# Tuning an antibody against a nucleoside phosphorylase domain

The target, a nucleoside phosphorylase domain-containing protein from Actinomycetota: MHGEVRPDRPLIVVAAEAEAACFDDTHPVLVTGMGKVRAAVELTLALSSARPREIVNVGTAGSLRDLQCGVVEVSRVIQHDLPDEVLHRLSGVRYGRPLTVRPEPGPTLATGDAFVADGRTRALLAERADLVDMEGYAIASVAERFGVPARIVKYVSDQADESAERAWPEAAAVASGALADWMRRHLL

The starting antibody Fv: VH: QVQLVQSGAEVKKPGASVKVSCKASGYTFTKSFIHWVRQAPGQGLEWIGYISPKKGKTYYNQKFKNRVTMTRDTSTSTAYMELSRLRSEDTAVYYCARNLGILPSGIHVLDIWGQGTTLTVSS VL: DIQMTQSPSSLSASVGDRVTITCKASQSLKGFHFSLLNWYQQKPGKAPKLLIYAASILHSGVPSRFSGSGSGTDFTLTISPVQAEDFATYYCQQWYKRPQTFGAGTKLELK

Backbone model:
């Protein structure tokens, strides 16, 4: 945790320190680690003592489409590794319902703890989502549970091709810088 | 089925050129870089460079910069590597390989390789 | 350029043994979350085959007797127990930056 949770400021939530490398000290930053469980646990702990004005999940996402590089704000978030249709048929309960984080049209993010490498799996997932990450749904779920507004903002590289042209220090700086620029323009 | 199928063996004299083809099938050719790697007899793997099939942009290992040209034809889903001013030490098996990005990690692998094209350079 | 040093250059083993192959990078290979190092297996007359990516993650279809570990600069491929089909040459590869480079290889031979 960098800084303190304050009711008059957003709390920035990232999975890794490197994602926040270009951020200034304007807003508190929680670093959760990767995956749904760590994101949910660390955010829940941070919110147990104080609640921010809003939660802003900032990070990187993989594209399921030929999207242009850049920073996007997610509108909907789903899970790709919970069999919620099967669970619903068996129990009558929705354990993994889609969450809306922004009323305007925009990309759908699929969160899961699994890597998506298989082309068939990618094609099936692309029917339901535009982006893939490992944290967004967990963060949106915890925020909803605590009654705190949430935003999800992701830097999307063009599929692996263009980001593979850069050394990792340069690629990391571009992503972190673009996220920092978005926050300067949209948060206050 | 994802495949890379390469052109057949070549025998060349020093000073000549060779052009090796690599035809992709079973995936969208323009979504993945194609790398070229060679292996001299009894030796390890040596990276030559890559091409973006989408944009035609290339990067060459400096060892080959003035002698290698990589191109592609998106209408036939085929990548090419041409090596000029051949020397006997260019005798090797030449592989093409697909660069696959693993989501959402930004991890890249060479997941599918062609069968290899044997080049023999001898006088 | 990032130099990749593998050791040993060759080793002999019997079926059932545990073997360890090392790979050292001349600089850190850490990306955002993972070390950007892959392992490949190559049998004589065949193209290389991907085994492990991100230092420790098994590629689909690779048997669990293969495992990878390490971070930053020092990496290890472990095969336990060695099977008859595992006698091959193993290469590490970094893709942290261009030019991508491979280790010189480690040949695993039947004792």
């Amino acid at each position: 945790m960098h800084g303190e949770v304050r009711p008059d400021r957003p709390l920035i939530v990232v999975a890794a320190e490197a994602e926040a490398a270009c951020f200034d000290d304007t807003h508190p930053v929680l670093v959760t680690g990767m995956g749904k469980v760590r994101a949910a646990v660390e955010l829940t702990l941070a919110l147990s003592s104080a609640r921010p004005r809003e939660i802003v999940n900032v990070g990187t996402a993989g594209s399921l489409r030929d999207l242009q590089c850049g920073v996007v704000e997610v509108s909907r978030v789903i899970q790709h590794d919970l069999p919620d249709e099967v669970l619903h048929r068996l129990s009558g309960v929705r354990y993994g319902r889609p969450l809306t984080v922004r009323p305007e049209p925009g990309p759908t993010l699929a969160t899961g703890d699994a890597f998506v490498a298989d082309g068939r799996t990618r094609a099936l997932l692309a029917e339901r989502a535009d982006l893939v990450d490992m944290e967004g749904y967990a963060i949106a779920s915890v925020a909803e549970r605590f009654g705190v507004p949430a935003r999800i903002v992701k830097y999307v590289s063009d599929q692996a091709d263009e980001s593979a042209e850069r050394a990792w220090p340069e690629a990391a700086a571009v992503a972190s810088g673009a996220l920092a620029d978005w926050m300067r323009r949209h948060l206050l | 089925q994802v495949q890379l199928v390469q052109s057949g063996a070549e025998v060349k004299k020093p000073g000549a050129s060779v052009k090796v083809s690599c035809k992709a099938s079973g995936y969208t050719f323009t979504k993945s870089f194609i790398h070229w790697v060679r292996q001299a007899p009894g030796q390890g793997l040596e990276w030559i460079g890559y091409i973006s099939p989408k944009k035609g942009k290339t990067y060459y290992n400096q060892k080959f910069k003035n002698r290698v040209t990589m191109t592609r034809d998106t209408s036939t889903s085929t990548a090419y590597m041409e090596l000029s001013r051949l020397r006997s030490e260019d005798t090797a098996v030449y592989y093409c390989a697909r660069n696959l990005g693993i989501l959402p990690s930004g991890i890249h692998v060479l997941d599918i390789w062609g069968q290899g094209t044997t080049l023999t350079v001898s006088s | 350029d990032i130099q990749m040093t593998q050791s040993p250059s060759s080793l002999s083993a019997s079926v059932g043994d545990r073997v360890t192959i090392t790979c050292k990078a001349s600089q850190s290979l850490k990306g955002f979350h993972f070390s950007l190092l892959n392992w490949y297996q190559q049998k004589p007359g065949k193209a290389p085959k991907l085994l492990i990516y991100a230092a420790s993650i098994l590629h689909s279809g690779v048997p669990s007797r293969f495992s990878g570990s390490g971070s930053g600069t020092d990496f290890t491929l472990t095969i336990s127990p060695v099977q008859a089909e595992d006698f091959a040459t193993y290469y590490c590869q970094q893709w942290y930056k261009r030019p991508q480079t491979f280790g010189a290889g480690t040949k695993l031979e039947l004792k």

All structures and binding outcomes here are computed from modelled interfaces rather than measured. H: and L: mark the antibody's heavy and light chains, and unprefixed residues belong to the target. Numbering is sequential along each chain.

The site combines a largely hydrophobic surface around Phe115 and Met134, an acidic stretch from Asp158 to Glu165, and a neighbouring patch at Trp168. CDR-H3 meets the first, CDR-H1 and CDR-H2 the second, and CDR-L1 and CDR-L3 the third. Each mutant is made from, and compared with, the best design so far, called the working design.

## CDR-H3 and CDR-L3

Problem: Would H:Ser105Trp disrupt binding to the target?

Solution: Yes, predicted binding is severely disrupted. H:Ser105 rests against Phe115, whereas the mutant cannot be placed reliably on the target. A spot that fits serine probably lacks room for an indole ring.

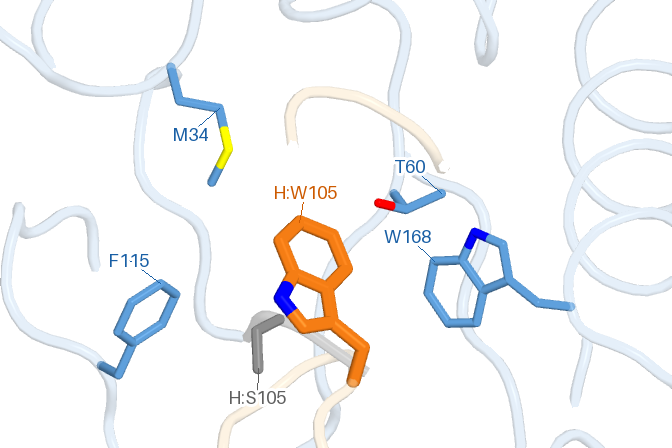
H:Ser105Trp, with the old side chain gray, the new one orange, and target residues Met34, Thr60, Phe115 and Trp168 blue. Throughout, dashed lines are the polar contacts of just the one model drawn; the text follows the consensus of the predictions, so the two can differ.

Problem: Does L:Lys97Gly reduce how well the antibody holds the target?

Solution: No, the predicted hold becomes firmer, and this mutant becomes the working design. The lysine lies against Ala167, which glycine hardly reaches. Less bulk or more backbone freedom may help CDR-L3 settle.

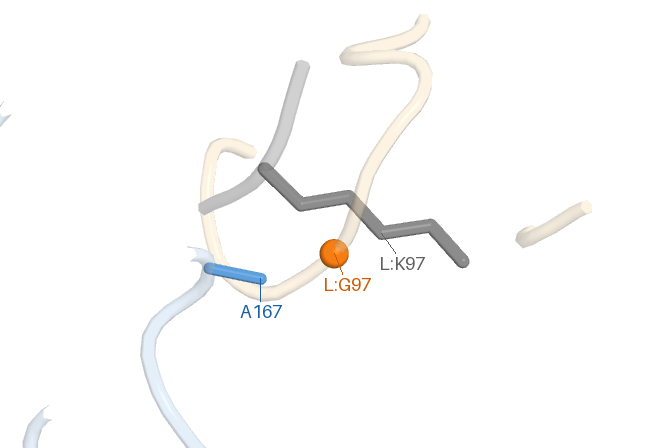
L:Lys97Gly beside Ala167.

Problem: If the working design acquires H:Gly101Arg/H:Leu103Asn/L:Tyr96Phe, which way would binding move?

Solution: Downward, by prediction. H:Arg101 trades a backbone hydrogen bond to Arg122 for a bond to Ser157 and contact with Gln159. H:Asn103 keeps the backbone bond to Val116 and meets Val132, but loses leucine's packing against Val116 and Arg122. L:Phe96 preserves tyrosine's contacts. The lost packing is a plausible cause, though no substitution is isolated.

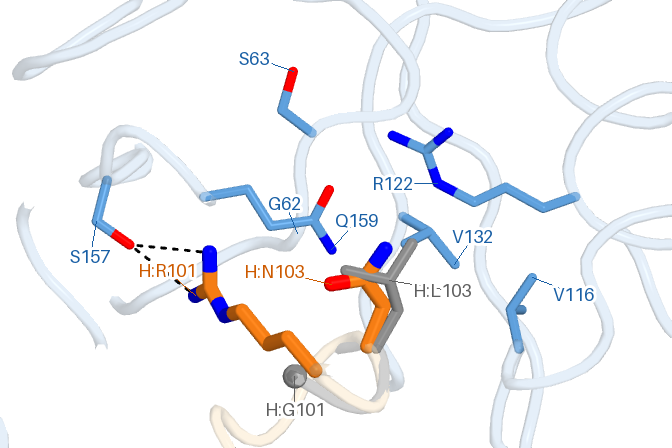
H:Gly101Arg/H:Leu103Asn with Gly62, Val116, Arg122, Val132, Ser157 and Gln159.

## The heavy-chain loops

Problem: Would H:Ser52Asn disrupt binding?

Solution: No, predicted binding looks about the same, and the working design keeps serine. This CDR-H2 residue grazes Asp161 before the change and Ala160 and Glu165 afterward, so neither polar side chain seems to contribute much.

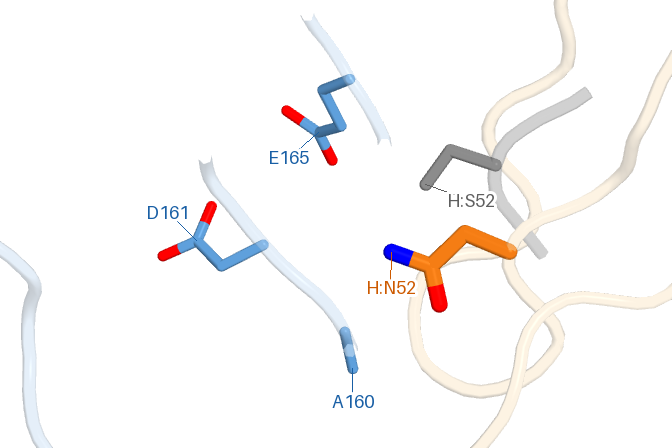
H:Ser52Asn near Ala160, Asp161 and Glu165.

Problem: Does H:Leu103Gly loosen the antibody's hold?

Solution: Yes, the predicted hold is greatly reduced. Leucine nestles against Gly62, Val116 and Arg122 while its backbone hydrogen-bonds to that of Val116. With glycine, no dependable complex emerges. Glycine could in principle make the same bond, so the leucine side chain probably supplies packing that steadies the loop.

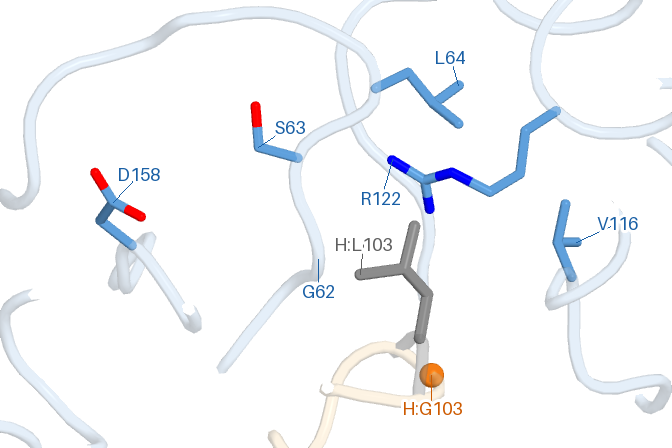
H:Leu103Gly among Gly62, Ser63, Val116 and Arg122.

Problem: With H:Pro104Thr, which way would binding move?

Solution: Sharply downward, by prediction. Proline sits against Val132, Asp133 and Met134, while the mutant's position is uncertain. Threonine adds a hydroxyl and removes the ring that restrains the backbone, which may cost both fit and loop shape.

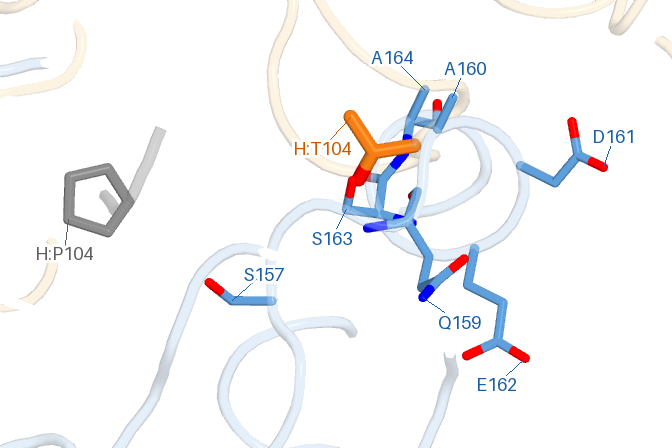
H:Pro104Thr laid onto the earlier design's pose, with Ser157 and Gln159 through Ala164.

Problem: Would H:Asn99Ser disrupt binding?

Solution: Yes, modelled binding suffers badly, and the antibody finds no convincing placement. H:Asn99 only brushes Ala164, so its target contacts do not explain the loss. It may support CDR-H3 from the loop's base.

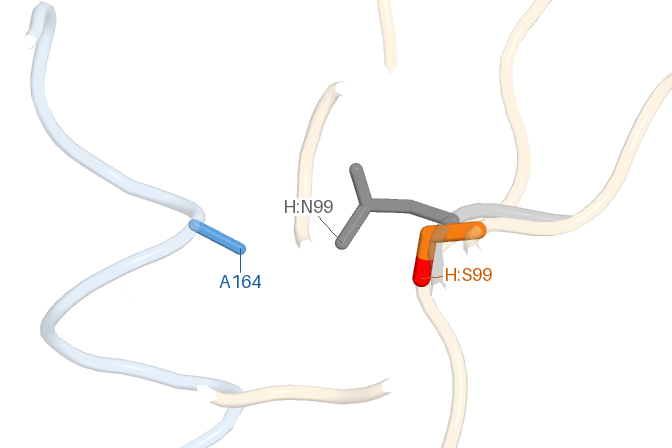
H:Asn99Ser laid onto the earlier design's pose, with Ala164.

## The light-chain loops and their heavy-chain neighbours

Problem: Does L:Gly97Tyr reduce the hold on the target?

Solution: Yes, the predicted hold is reduced. Tyrosine restores close contact with Ala167, but H:Tyr50 loses its hydrogen bond to the Glu165 backbone. Lysine and tyrosine both trail glycine here, suggesting that bulk against Ala167 disturbs the wider fit.

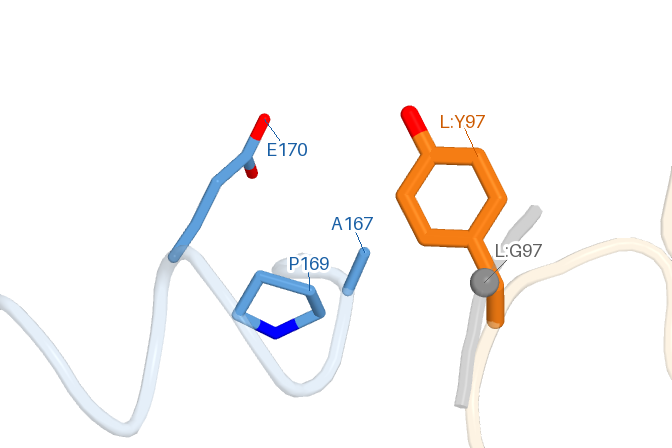
L:Gly97Tyr with Ala167, Pro169 and Glu170.

Problem: Suppose the working design acquires H:Lys31Ile/H:Lys57His/L:Gly31Tyr. Where would binding go?

Solution: Far downward, by prediction, with no trustworthy arrangement of the complex. The substitutions remove the lysines that form salt bridges with Asp66 and Glu165, respectively, and put a large ring where L:Gly31 skims Trp168. Lost charge pairing, crowding or both could be responsible.

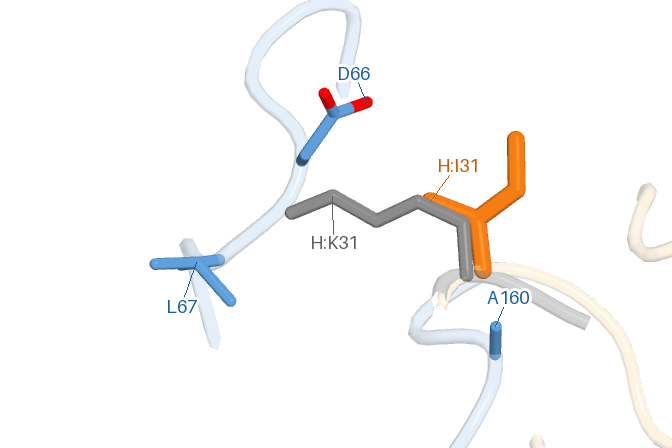
H:Lys31Ile laid onto the earlier design's pose, with Asp66, Leu67 and Ala160.

Problem: Would H:Pro104Tyr/L:Gly31Met/L:Ile57Phe disrupt binding?

Solution: Yes, predicted binding falls steeply, and the new contacts are uncertain. Each substitution adds bulk: at H:Pro104 against Val132 through Met134, at L:Gly31 beside Trp168, and at L:Ile57 against Phe115. Overfilling is plausible but cannot be pinned on one position.

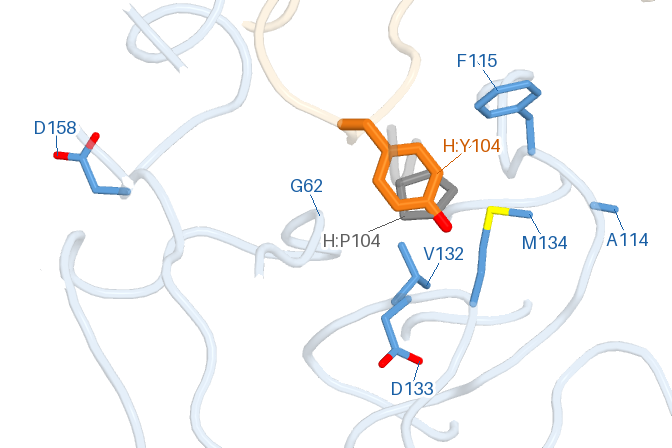
H:Pro104Tyr with Phe115, Val132, Asp133 and Met134.

Problem: Does H:Pro104Asp weaken the hold?

Solution: Yes, the expected hold is far weaker, and no clear binding mode remains. Aspartate would bring a negative charge to proline's place beside Asp133, Val132 and Met134. Repulsion and the cost of burying a charge may compound the loss of the ring.

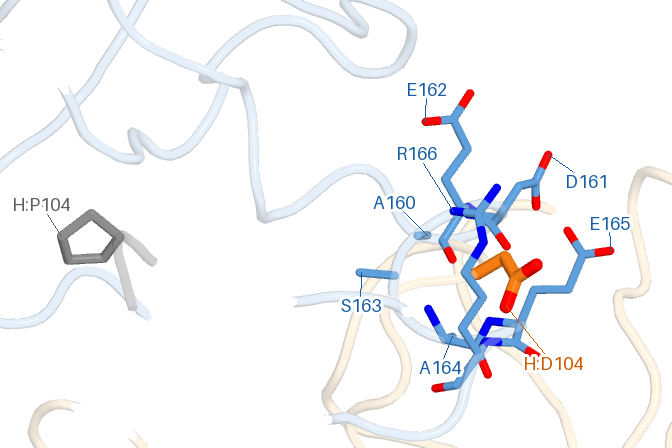
H:Pro104Asp laid onto the earlier design's pose, with Ala160 through Arg166.

Problem: Given L:Phe32Val, which direction would binding take?

Solution: Steeply downward, by prediction. This CDR-L1 phenylalanine fills a niche lined by Ala18, Glu19, Thr60, Trp168, Ala172 and Ala175, and the mutant cannot be positioned with confidence. Valine is also hydrophobic but probably too short to span the niche.

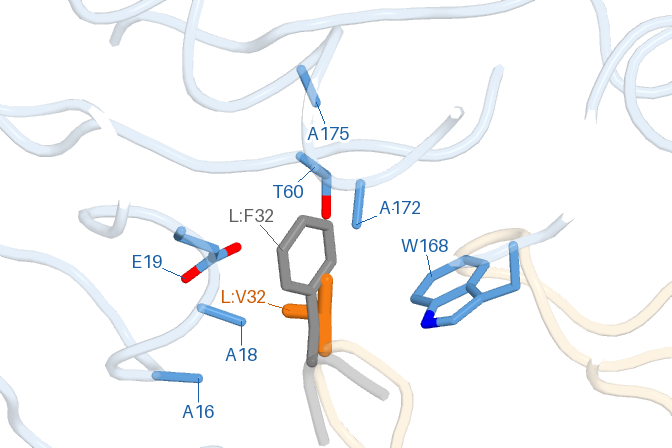
L:Phe32Val among Ala18, Glu19, Thr60, Trp168, Ala172 and Ala175.

Problem: Would H:Phe33Pro/L:Lys30Leu/L:Phe32Trp disrupt binding?

Solution: Yes, computed binding is much worse, and the complex is poorly defined. Proline removes the aromatic ring lying against Ala160, Asp161, Ala164 and Glu165, while tryptophan may overfill the niche of L:Phe32. L:Lys30 has only a glancing contact with Trp168 to lose. The effects cannot be separated.

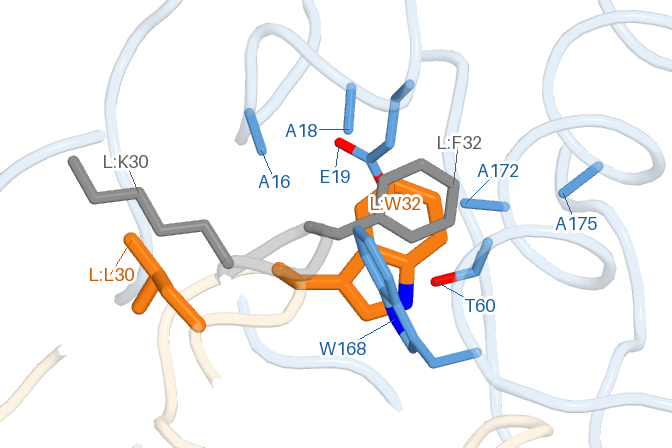
L:Lys30Leu/L:Phe32Trp with Ala18, Glu19, Thr60, Trp168 and Ala172.

Problem: Does H:Pro104Leu reduce the antibody's hold?

Solution: Yes, the predicted hold is reduced, though less than with threonine or aspartate. Leucine keeps contact with Met134 but loses Val132 and Asp133. The backbone bond from H:Leu103 to Val116 also goes, as does the packing of H:Lys57 against Glu165. Hydrophobicity seems to replace part of what proline offers, without reproducing its shape.

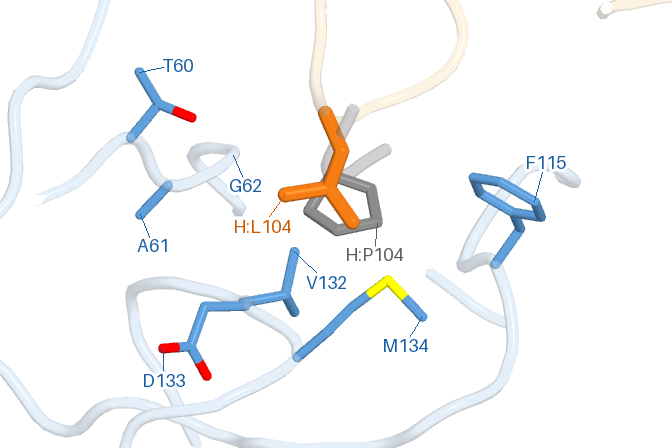
H:Pro104Leu with Phe115, Val132, Asp133 and Met134.

## From the acidic stretch to Trp168

Problem: If the working design acquires H:Phe33Tyr/H:Tyr50Ile/H:Gly101Lys, which way would binding move?

Solution: Upward, by prediction, and this mutant becomes the working design. H:Tyr33 keeps the ring's contacts and adds a hydrogen bond to Glu165. H:Ile50 gives up a bond to the Glu165 backbone and leans on Ala164. H:Lys101 retains the backbone bond to Arg122, adding a hydrogen bond to Ser157 and a salt bridge with Asp161. A positive charge plausibly suits this acidic surface, but this mutant alone cannot assign credit.

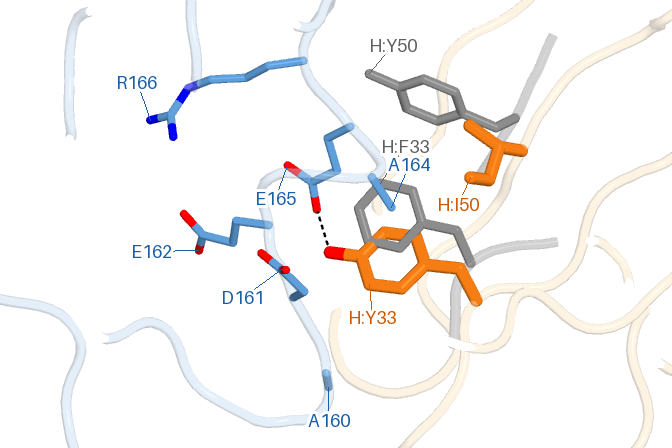
H:Phe33Tyr/H:Tyr50Ile with Ala160, Asp161, Ala164 and Glu165.

Problem: Would H:Tyr33Phe disrupt binding?

Solution: No, it enhances predicted binding and is carried forward. Without the hydroxyl's bond to Glu165, the ring exchanges Ala164 and Glu165 for Glu162 and Ser163, keeping Ala160 and Asp161. H:Lys55 gains contact with Asp161, while H:His108 leaves Ala164. An extra hydrogen bond need not give a better fit, and the previous gain appears to come from H:Tyr50Ile, H:Gly101Lys or both.

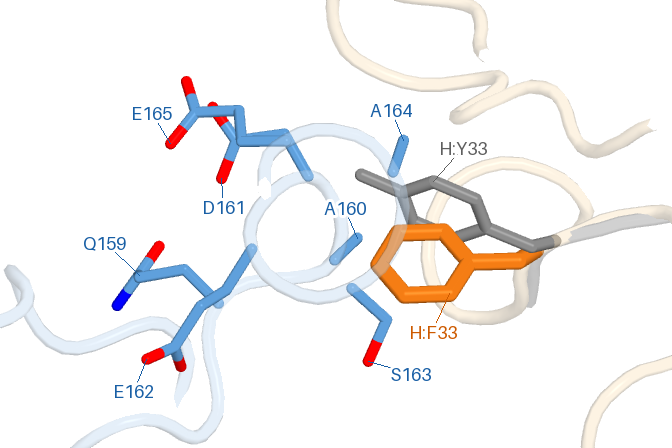
H:Tyr33Phe along Gln159 through Glu165.

Problem: Does L:Gly31Ala loosen the hold on the target?

Solution: Yes, the predicted hold is greatly reduced, so glycine stays. Alanine presses against Trp168, which glycine only skims. Elsewhere, H:Ile50 gains contact with Glu165, and H:Lys101 gains a backbone bond to Gln159 and regains a salt bridge with Asp161. However, H:Lys55 loses its packing and salt bridge with Asp161, and L:Phe32 loses Ala172. Even a methyl group may shift the whole interface, though these mixed changes do not fully explain so large a loss.

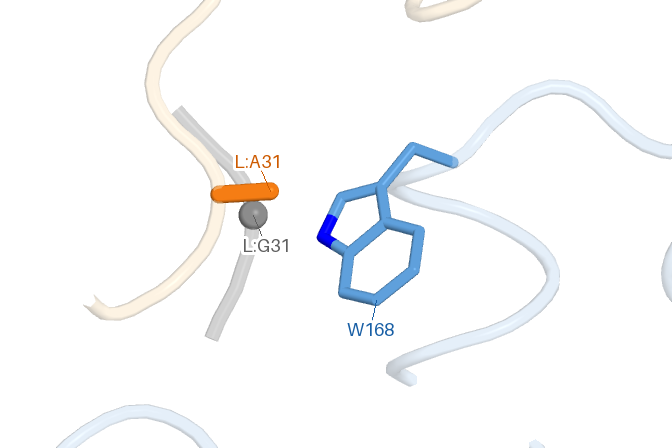
L:Gly31Ala beside Trp168.

## The whole interface

The best design carries H:Tyr50Ile/H:Gly101Lys/L:Lys97Gly and is predicted to bind far better than the start, with a confidently modelled interface.

Its sequence: VH: QVQLVQSGAEVKKPGASVKVSCKASGYTFTKSFIHWVRQAPGQGLEWIGIISPKKGKTYYNQKFKNRVTMTRDTSTSTAYMELSRLRSEDTAVYYCARNLKILPSGIHVLDIWGQGTTLTVSS VL: DIQMTQSPSSLSASVGDRVTITCKASQSLKGFHFSLLNWYQQKPGKAPKLLIYAASILHSGVPSRFSGSGSGTDFTLTISPVQAEDFATYYCQQWYGRPQTFGAGTKLELK

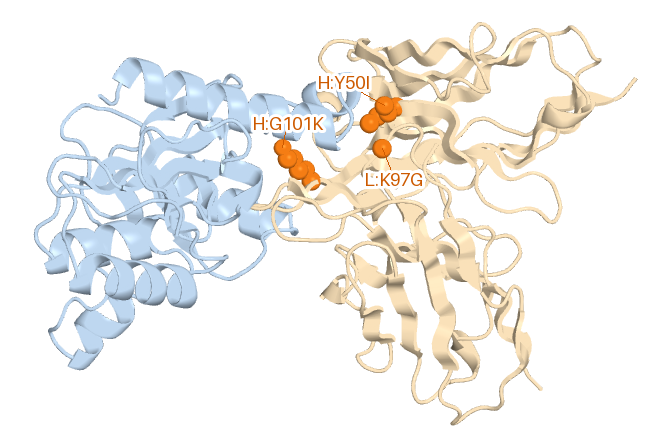
The final complex, with the target pale blue, the antibody pale orange, and side chains that differ from the start as orange spheres.

The predictions favor a closely fitted hydrophobic core: H:Leu103 bonded through its backbone to Val116, H:Pro104 against Phe115 and Val132 through Met134, and L:Phe32 in the niche beside Trp168. Along the acidic stretch they favor phenylalanine over tyrosine at H:33, and H:Ile50 and H:Lys101 taken together. H:Lys55 and H:Lys57 supply positive partners for Asp161 and Glu165.

They also favor keeping L:Gly31, L:Gly97 and H:Ser105 small, and retaining H:Asn99 despite its slight contact. They disfavor shrinking H:Leu103 or L:Phe32, replacing H:Pro104, especially with a polar or charged residue, and adding bulk merely to gain a contact.